# Residue swaps in a nanobody against a VapC family toxin

The target was a type II toxin-antitoxin system VapC family toxin from Nevskia.

Target sequence: MLYFDTSFLLPYFTTEASSTAVETFFSRHDFESFTISQWTATEFHSAISFKIRSGQLAAAMHDAILERFATARAETFLVVLPTAADFELAGGLLRDWKSGLRSGDALHLAIARNREATLVTLDKTLLKVARSLKIAHKTLPGS

Starting nanobody, numbered sequentially: QVQLVESGGGLVQPGRSLRLSCAASGYIRIGITVAWYRQAPGKQRELVASISYVGFTDYADSVKGRFTISRDNGKNTVYLQMNSLKPEDTAVYYCNVPALDYWGQGTQVTVSS

The two are predicted to dock like this:
């Protein structure tokens, strides 16, 4: 089971430097279970809205991106609902003030850990914390 | 495993149109970016156009306004509509999936009086 955070999904639905590498990752793991959460979906909408407001994405692409994301949620990803235990674990992880972990990223770690999933992310802070906590993780080759 | 099959090449007069097709065979759970490249005799292969799963497109400057890339995800097919063809467009046109470095066999386009 692979659990993807929002940082890994965004290049697939946009046009960024890592878009090709993310597509390669999905294609080569096509036989694996792909999982996201409702938190991932919330962050995705926030990130797309910000990219449009900041001029990183053309507003004309908004509806197409959202339609393809809805299709992927329905047909490609298992979408899990964060639980009270996920929030409690995330809060516990944040007690380590030296880690630099932010609340949204702590929730991704907690969701992945509580489901014994491999966290897949492009976020370097999240990768560093996952490694120190011995939480299974992956990213793009050569990162 | 994905295989790419190009079709629609041929001999046409300048100013005419052709439509190339790239059909992907095999199952892909997730849509991927498809690109068209071309290689003229004695030249390096060059990007012509690309289209992402979502529909983001990119075009070489030499074809902007004349060529249009599109996709039909229901048929796993990507099209290149080539209008106002010039002799300089003469090349072998290749369909490519950059993420997997998969290439089709190529289809010849010849624009000649």
């Amino acid at each position: 089971m692979l659990y993807f955070d929002t940082s890994f999904l965004l290049p697939y639905f946009t046009t960024e430097a890592s878009s090709t590498a993310v597509e390669t990752f999905f294609s080569r793991h096509d036989f694996e279970s792909f999982t996201i959460s409702q938190w991932t979906a919330t962050e995705f909408h926030s990130a797309i809205s910000f990219k449009i407001r900041s001029g990183q994405l053309a507003a004309a692409m908004h509806d197409a991106i959202l339609e393809r994301f809805a299709t992927a949620r329905a047909e490609t990803f298992l979408v899990v609902l964060p639980t009270a235990a996920d929030f409690e674990l995330a809060g516990g992880l944040l007690r380590d003030w030296k880690s630099g972990l932010r609340s949204g990223d702590a929730l991704h770690l907690a969701i992945a850990r509580n489901r014994e999933a491999t966290l897949v992310t492009l976020d370097k802070t999240l990768l560093k914390v996952a490694r120190s906590l011995k939480i299974a993780h992956k990213t793009l080759p050569g990162s | 495993q994905v295989q790419l099959v190009e079709s629609g090449g041929g001999l046409v007069q300048p100013g005419r149109s052709l439509r190339l097709s790239c059909a992907a065979s095999g199952y892909i759970r997730i849509g991927i970016t498809v690109a068209w490249y071309r290689q003229a005799p004695g030249k390096q292969r060059e990007l012509v156009a690309s289209i992402s799963y979502v529909g983001f497109t990119d075009y070489a400057d030499s074809v902007k306004g004349r060529f249009t890339i599109s996709r039909d995800n229901g048929k796993n097919t990507v099209y290149l509509q080539m209008n106002s063809l010039k002799p300089e467009d003469t090349a072998v046109y290749y369909c490519n999936v950059p993420a997997l470095d998969y290439w089709g066999q190529g289809t010849q386009v010849t624009v000649s009086s």

All structures and binding outcomes here were predicted by computation, not measured.

## L100S

According to the structural model, L100S greatly decreased binding. In CDR3, L100 had rested against target S27, and with serine the nanobody could not be placed reliably. The small polar side chain probably supplied too little packing surface.

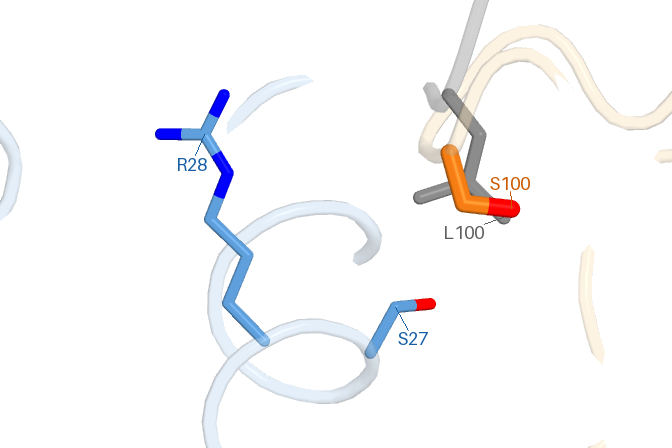
L100S near target S27 and R28, with the old side chain gray, the new one orange and target residues blue. In every panel, a dashed line is a polar contact in that particular model; a bond that most other predictions lack is treated as absent in the text.

## R29E+Y53E

The R29E+Y53E candidate was dropped, with far weaker predicted binding. In CDR1, R29 had formed a salt bridge with target D30, hydrogen-bonded to the backbone of D30 and E32, and touched F34 and T76. In CDR2, Y53 had lain against target Y12 and R68. No dependable complex emerged. Glutamate could be repelled by target D30, although neither swap was tested alone.

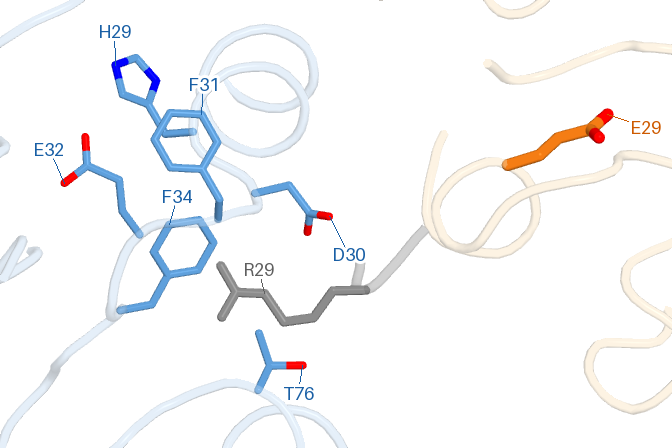
R29E overlaid on the baseline pose, near target D30, E32, F34 and T76.

## V54I

With V54I applied, binding was presumably much reduced. V54 in CDR2 had nestled among the target's helical residues F13, A64, I65 and R68. Isoleucine is also hydrophobic and only one carbon larger, yet it left the binding mode unresolved, suggesting a pocket with little spare room.

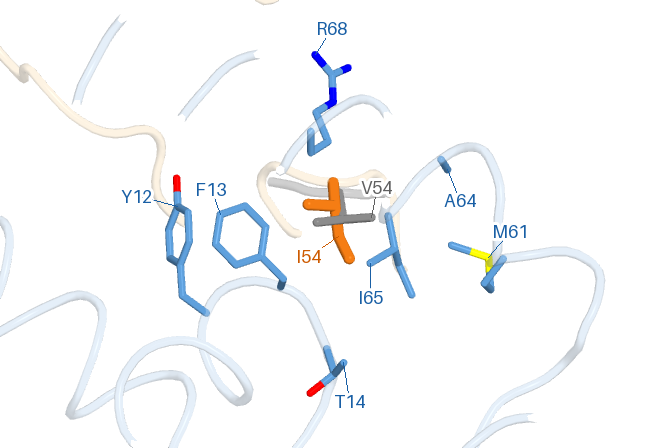
V54I among target F13, A64, I65 and R68.

## Y53R

In the model, Y53R sharply decreased binding and gave no trustworthy placement. The swap replaced the ring that had met target Y12 and R68 with a long, positively charged side chain, which R68 may have repelled.

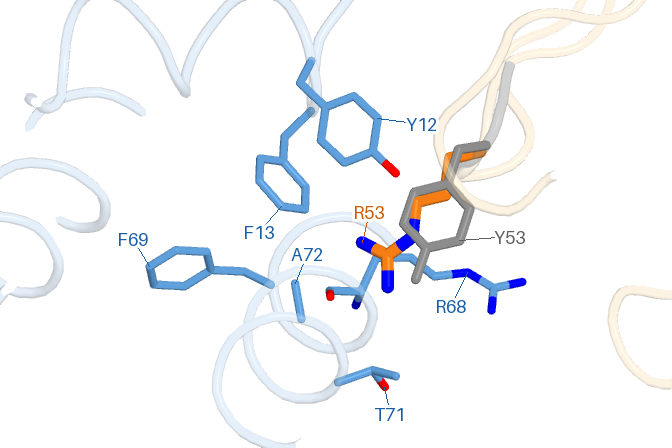
Y53R superimposed on the baseline pose, beside target Y12 and R68.

## G31Y+P98N

G31Y+P98N was discarded, as it was predicted to bind far worse. The backbone of G31 in CDR1 had hydrogen-bonded to target Y12, while P98 in CDR3 had only grazed target T20. The candidate's position was uncertain. Tyrosine may have crowded the backbone contact, or losing proline may have loosened CDR3.

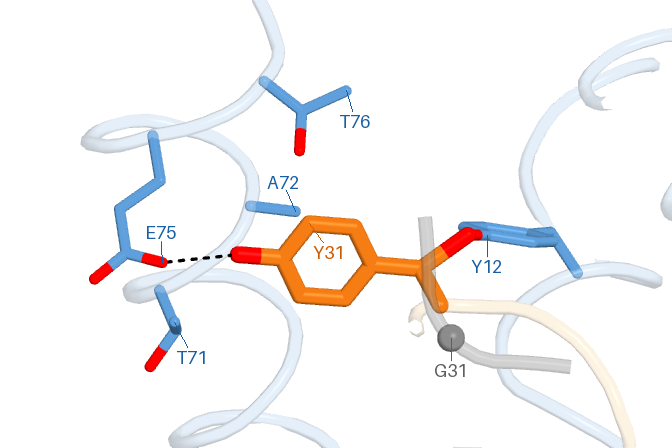
G31Y near target Y12, A72 and T76.

## V54L

With V54L in place, expected binding fell steeply, and no convincing arrangement replaced valine's fit against target F13, A64, I65 and R68. Leucine branches differently from isoleucine but is the same size, strengthening the inference that extra bulk was unwelcome here.

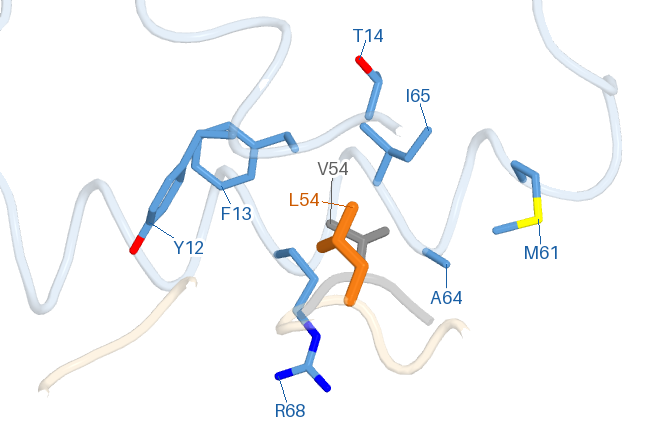
V54L among target F13, A64, I65 and R68.

## Y53V+V54P

The model indicated that Y53V+V54P greatly decreased binding, with no reliable complex. The pair removed the ring beside target Y12 and R68 and the valine next to target F13 and I65. Lost packing or a proline-distorted CDR2 could each have been responsible.

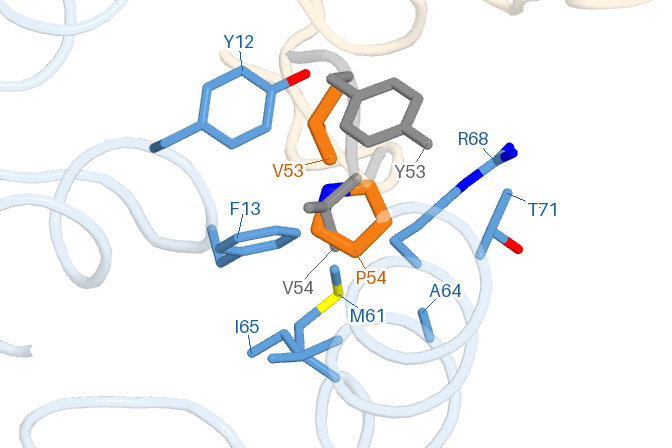
Y53V+V54P overlaid on the baseline pose, near target Y12, F13, I65 and R68.

## G31H

The G31H candidate was rejected for much poorer predicted binding, leaving the starting design as the baseline. Replacing this glycine alone was enough to lose a well-defined placement. Its backbone may reach target Y12 only when no bulky side chain intervenes, which would also fit the earlier tyrosine result.

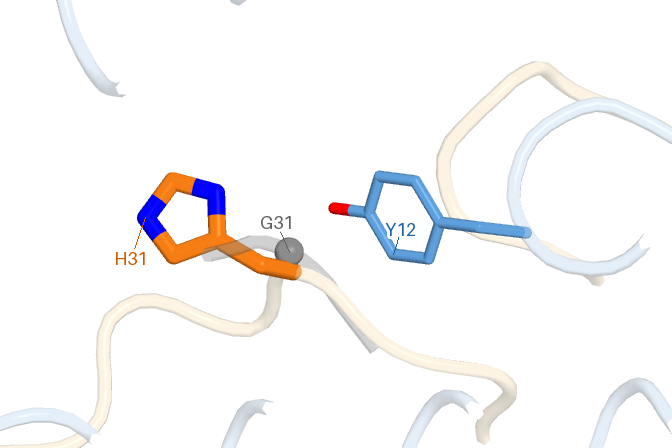
G31H superimposed on the baseline pose, beside target Y12.

## I30L

With I30L applied, binding was presumably enhanced, and this candidate became the baseline. The CDR1 leucine kept isoleucine's contacts with target Y12, F26 and T76 and also reached F34. Next door, binder R29 gained a backbone hydrogen bond to target D30. Moving the branch point outward apparently suited this largely aromatic patch.

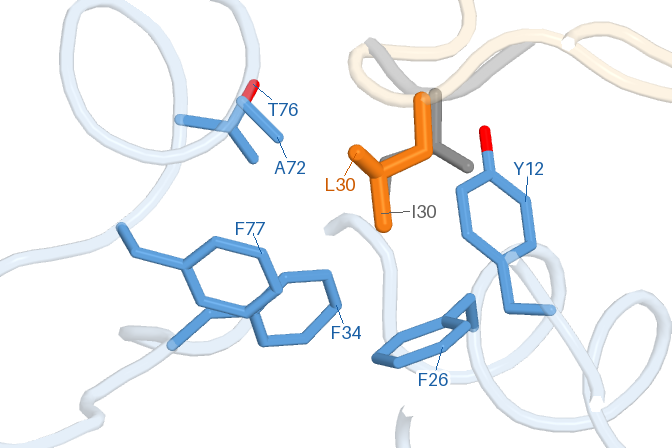
I30L among target Y12, F26, F34 and T76.

## F56I+A99L

According to the model, F56I+A99L severely decreased binding. F56 in CDR2 had spanned target T14, T15, L57, M61 and I65. A99 in CDR3 had sat against target E23 and T24, its backbone hydrogen-bonded to T24. No credible pose remained. Isoleucine may have covered less than the ring did, or leucine may have pushed CDR3 off the helix.

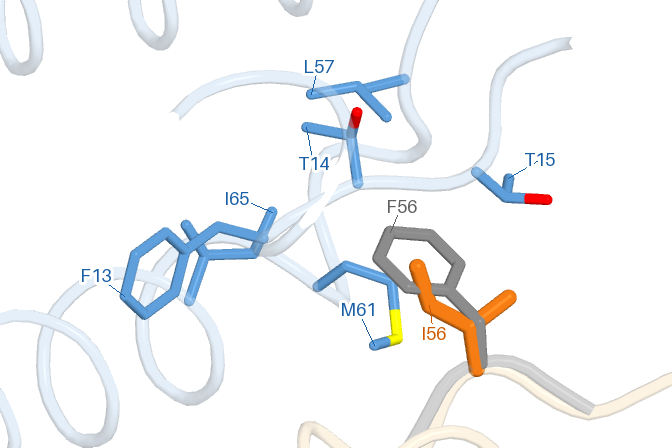
F56I overlaid on the baseline pose, near target T14, T15, L57, M61 and I65.

## I32L+Y53N

I32L+Y53N was kept as the new baseline, with better predicted binding. L32 in CDR1 leaned on target E23 as isoleucine had. Binder N53 gave up tyrosine's contact with target R68 but stayed against Y12 and hydrogen-bonded to its backbone. A short, neutral amide suits an exposed backbone group, although the gain could not be assigned to either swap.

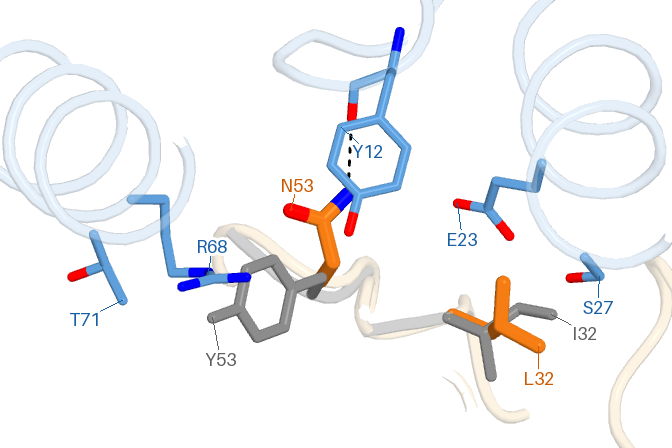
I32L+Y53N near target Y12, E23 and R68.

## L32S+F56Y

With L32S+F56Y introduced, computed binding was greatly reduced. Binder S32 merely brushed target E23 and S27, whereas leucine had packed against E23. Binder Y56 retained target T15 and M61 but lost T14, L57 and I65, perhaps because its hydroxyl fitted poorly in a partly hydrophobic site. Packing thinned at both positions, so either could have mattered.

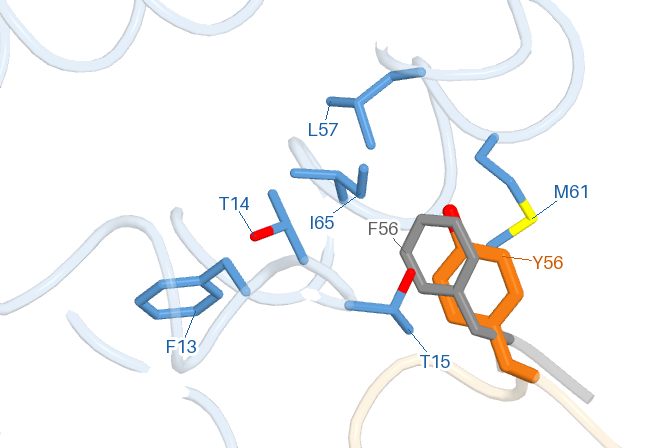
F56Y near target T14, T15, L57, M61 and I65.

## N53H+G55L

In the structural model, N53H+G55L strongly decreased binding and left the complex ill-defined. Binder N53 had bonded to the backbone of target Y12, while G55 in CDR2 had scarcely reached target M61. Histidine may have fitted less well than the amide, or the loop may have needed glycine's flexibility.

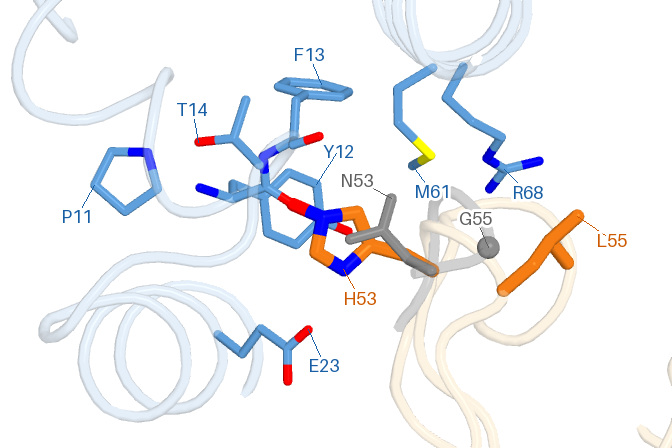
N53H+G55L near target Y12, T14 and M61.

## V54T

The V54T candidate was dropped, being predicted to bind far worse and lacking a dependable placement. Threonine nearly matches valine in shape but trades a methyl for a hydroxyl, which is probably costly to bury beside target F13 and I65. The pocket thus appeared sensitive to polarity as well as size.

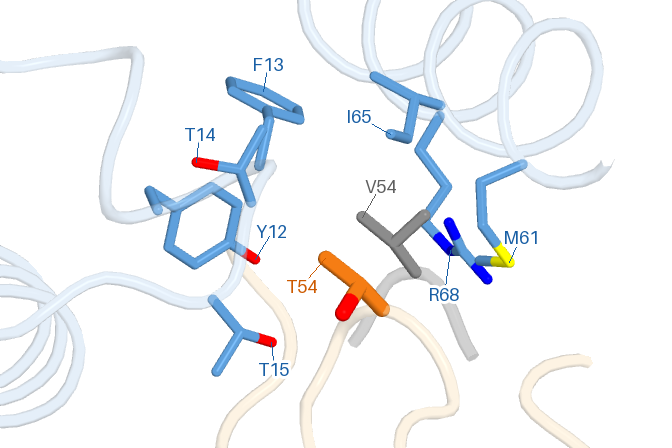
V54T among target F13, M61, I65 and R68.

## T33N+N53L

With T33N+N53L applied, binding was presumably much weaker, and the new contacts could not be established. T33 in CDR1 had hydrogen-bonded to target E23 through both backbone and side chain, a geometry asparagine might not reproduce. Leucine, meanwhile, lacks the amide that binder N53 had offered to target Y12. The two effects were not separated.

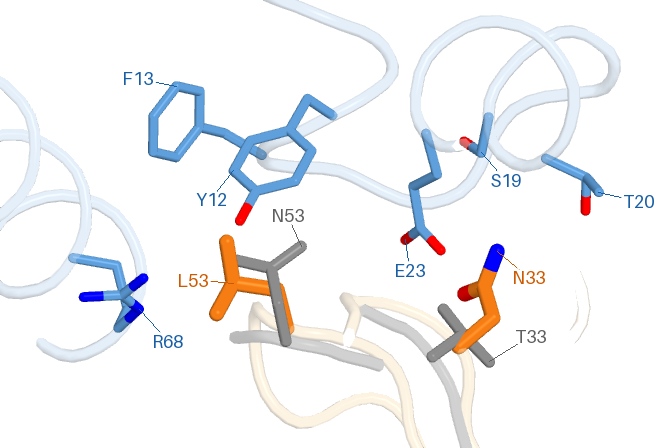
T33N+N53L superimposed on the baseline pose, near target Y12 and E23.

## I28N+S52N

According to the model, I28N+S52N increased binding, and both swaps were retained. In CDR1, I28 had rested on target S27, whereas N28 only skimmed target D30. In CDR2, S52 had lacked a consistent partner, but N52 hydrogen-bonded to the backbone of target T14. The amide's longer reach is a plausible explanation, though neither swap was isolated.

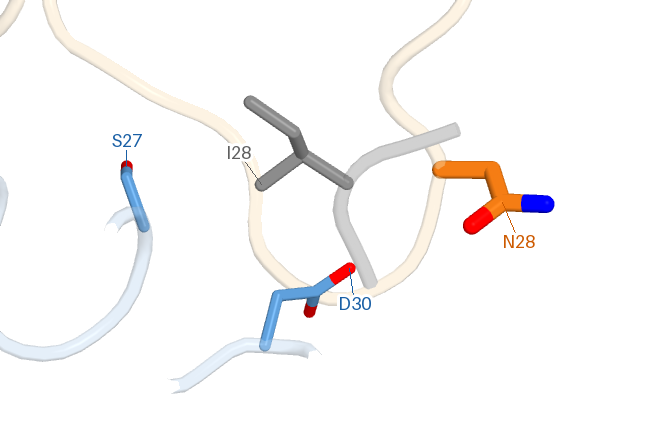
I28N near target S27 and D30.

## I28N+I30L+I32L+S52N+Y53N

The best design overall carried these five swaps. Its interface was modelled with confidence, and its predicted binding was far better than that of the starting nanobody.

Final sequence: QVQLVESGGGLVQPGRSLRLSCAASGYNRLGLTVAWYRQAPGKQRELVASINNVGFTDYADSVKGRFTISRDNGKNTVYLQMNSLKPEDTAVYYCNVPALDYWGQGTQVTVSS

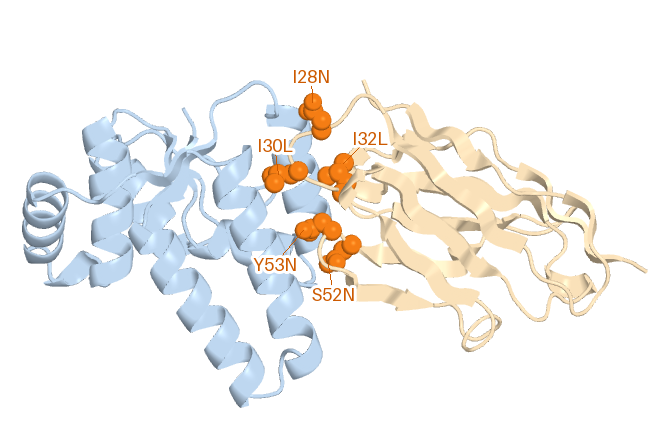
The whole final complex, with the target pale blue, the binder pale orange and side chains differing from the start as orange spheres.

The predictions favored an interface carried mainly by CDR1 and CDR2. In CDR1, this meant a positive R29 at target D30, leucine at position 30 against target Y12, F26 and F34, and glycine at 31. Hydrophobic L32 and hydrogen-bonding T33 both engaged target E23.

In CDR2, they favored small, nonpolar V54 beside target F13 and I65, and aromatic F56 across target L57 and M61. Neutral amides suited positions 52 and 53, with N52 bonding to the backbone of target T14, although N53 only packed against target Y12 in the final model. In CDR3, compact A99 and hydrophobic L100 covered target E23, T24 and S27.

The clearest things to avoid, each shown by a single swap, were bulk at binder position 31, arginine at 53, a larger or polar residue at 54, and serine at 100. Charge reversal at 29 and replacement of T33, G55, F56, P98 or A99 also looked unfavorable, but only on the evidence of paired swaps.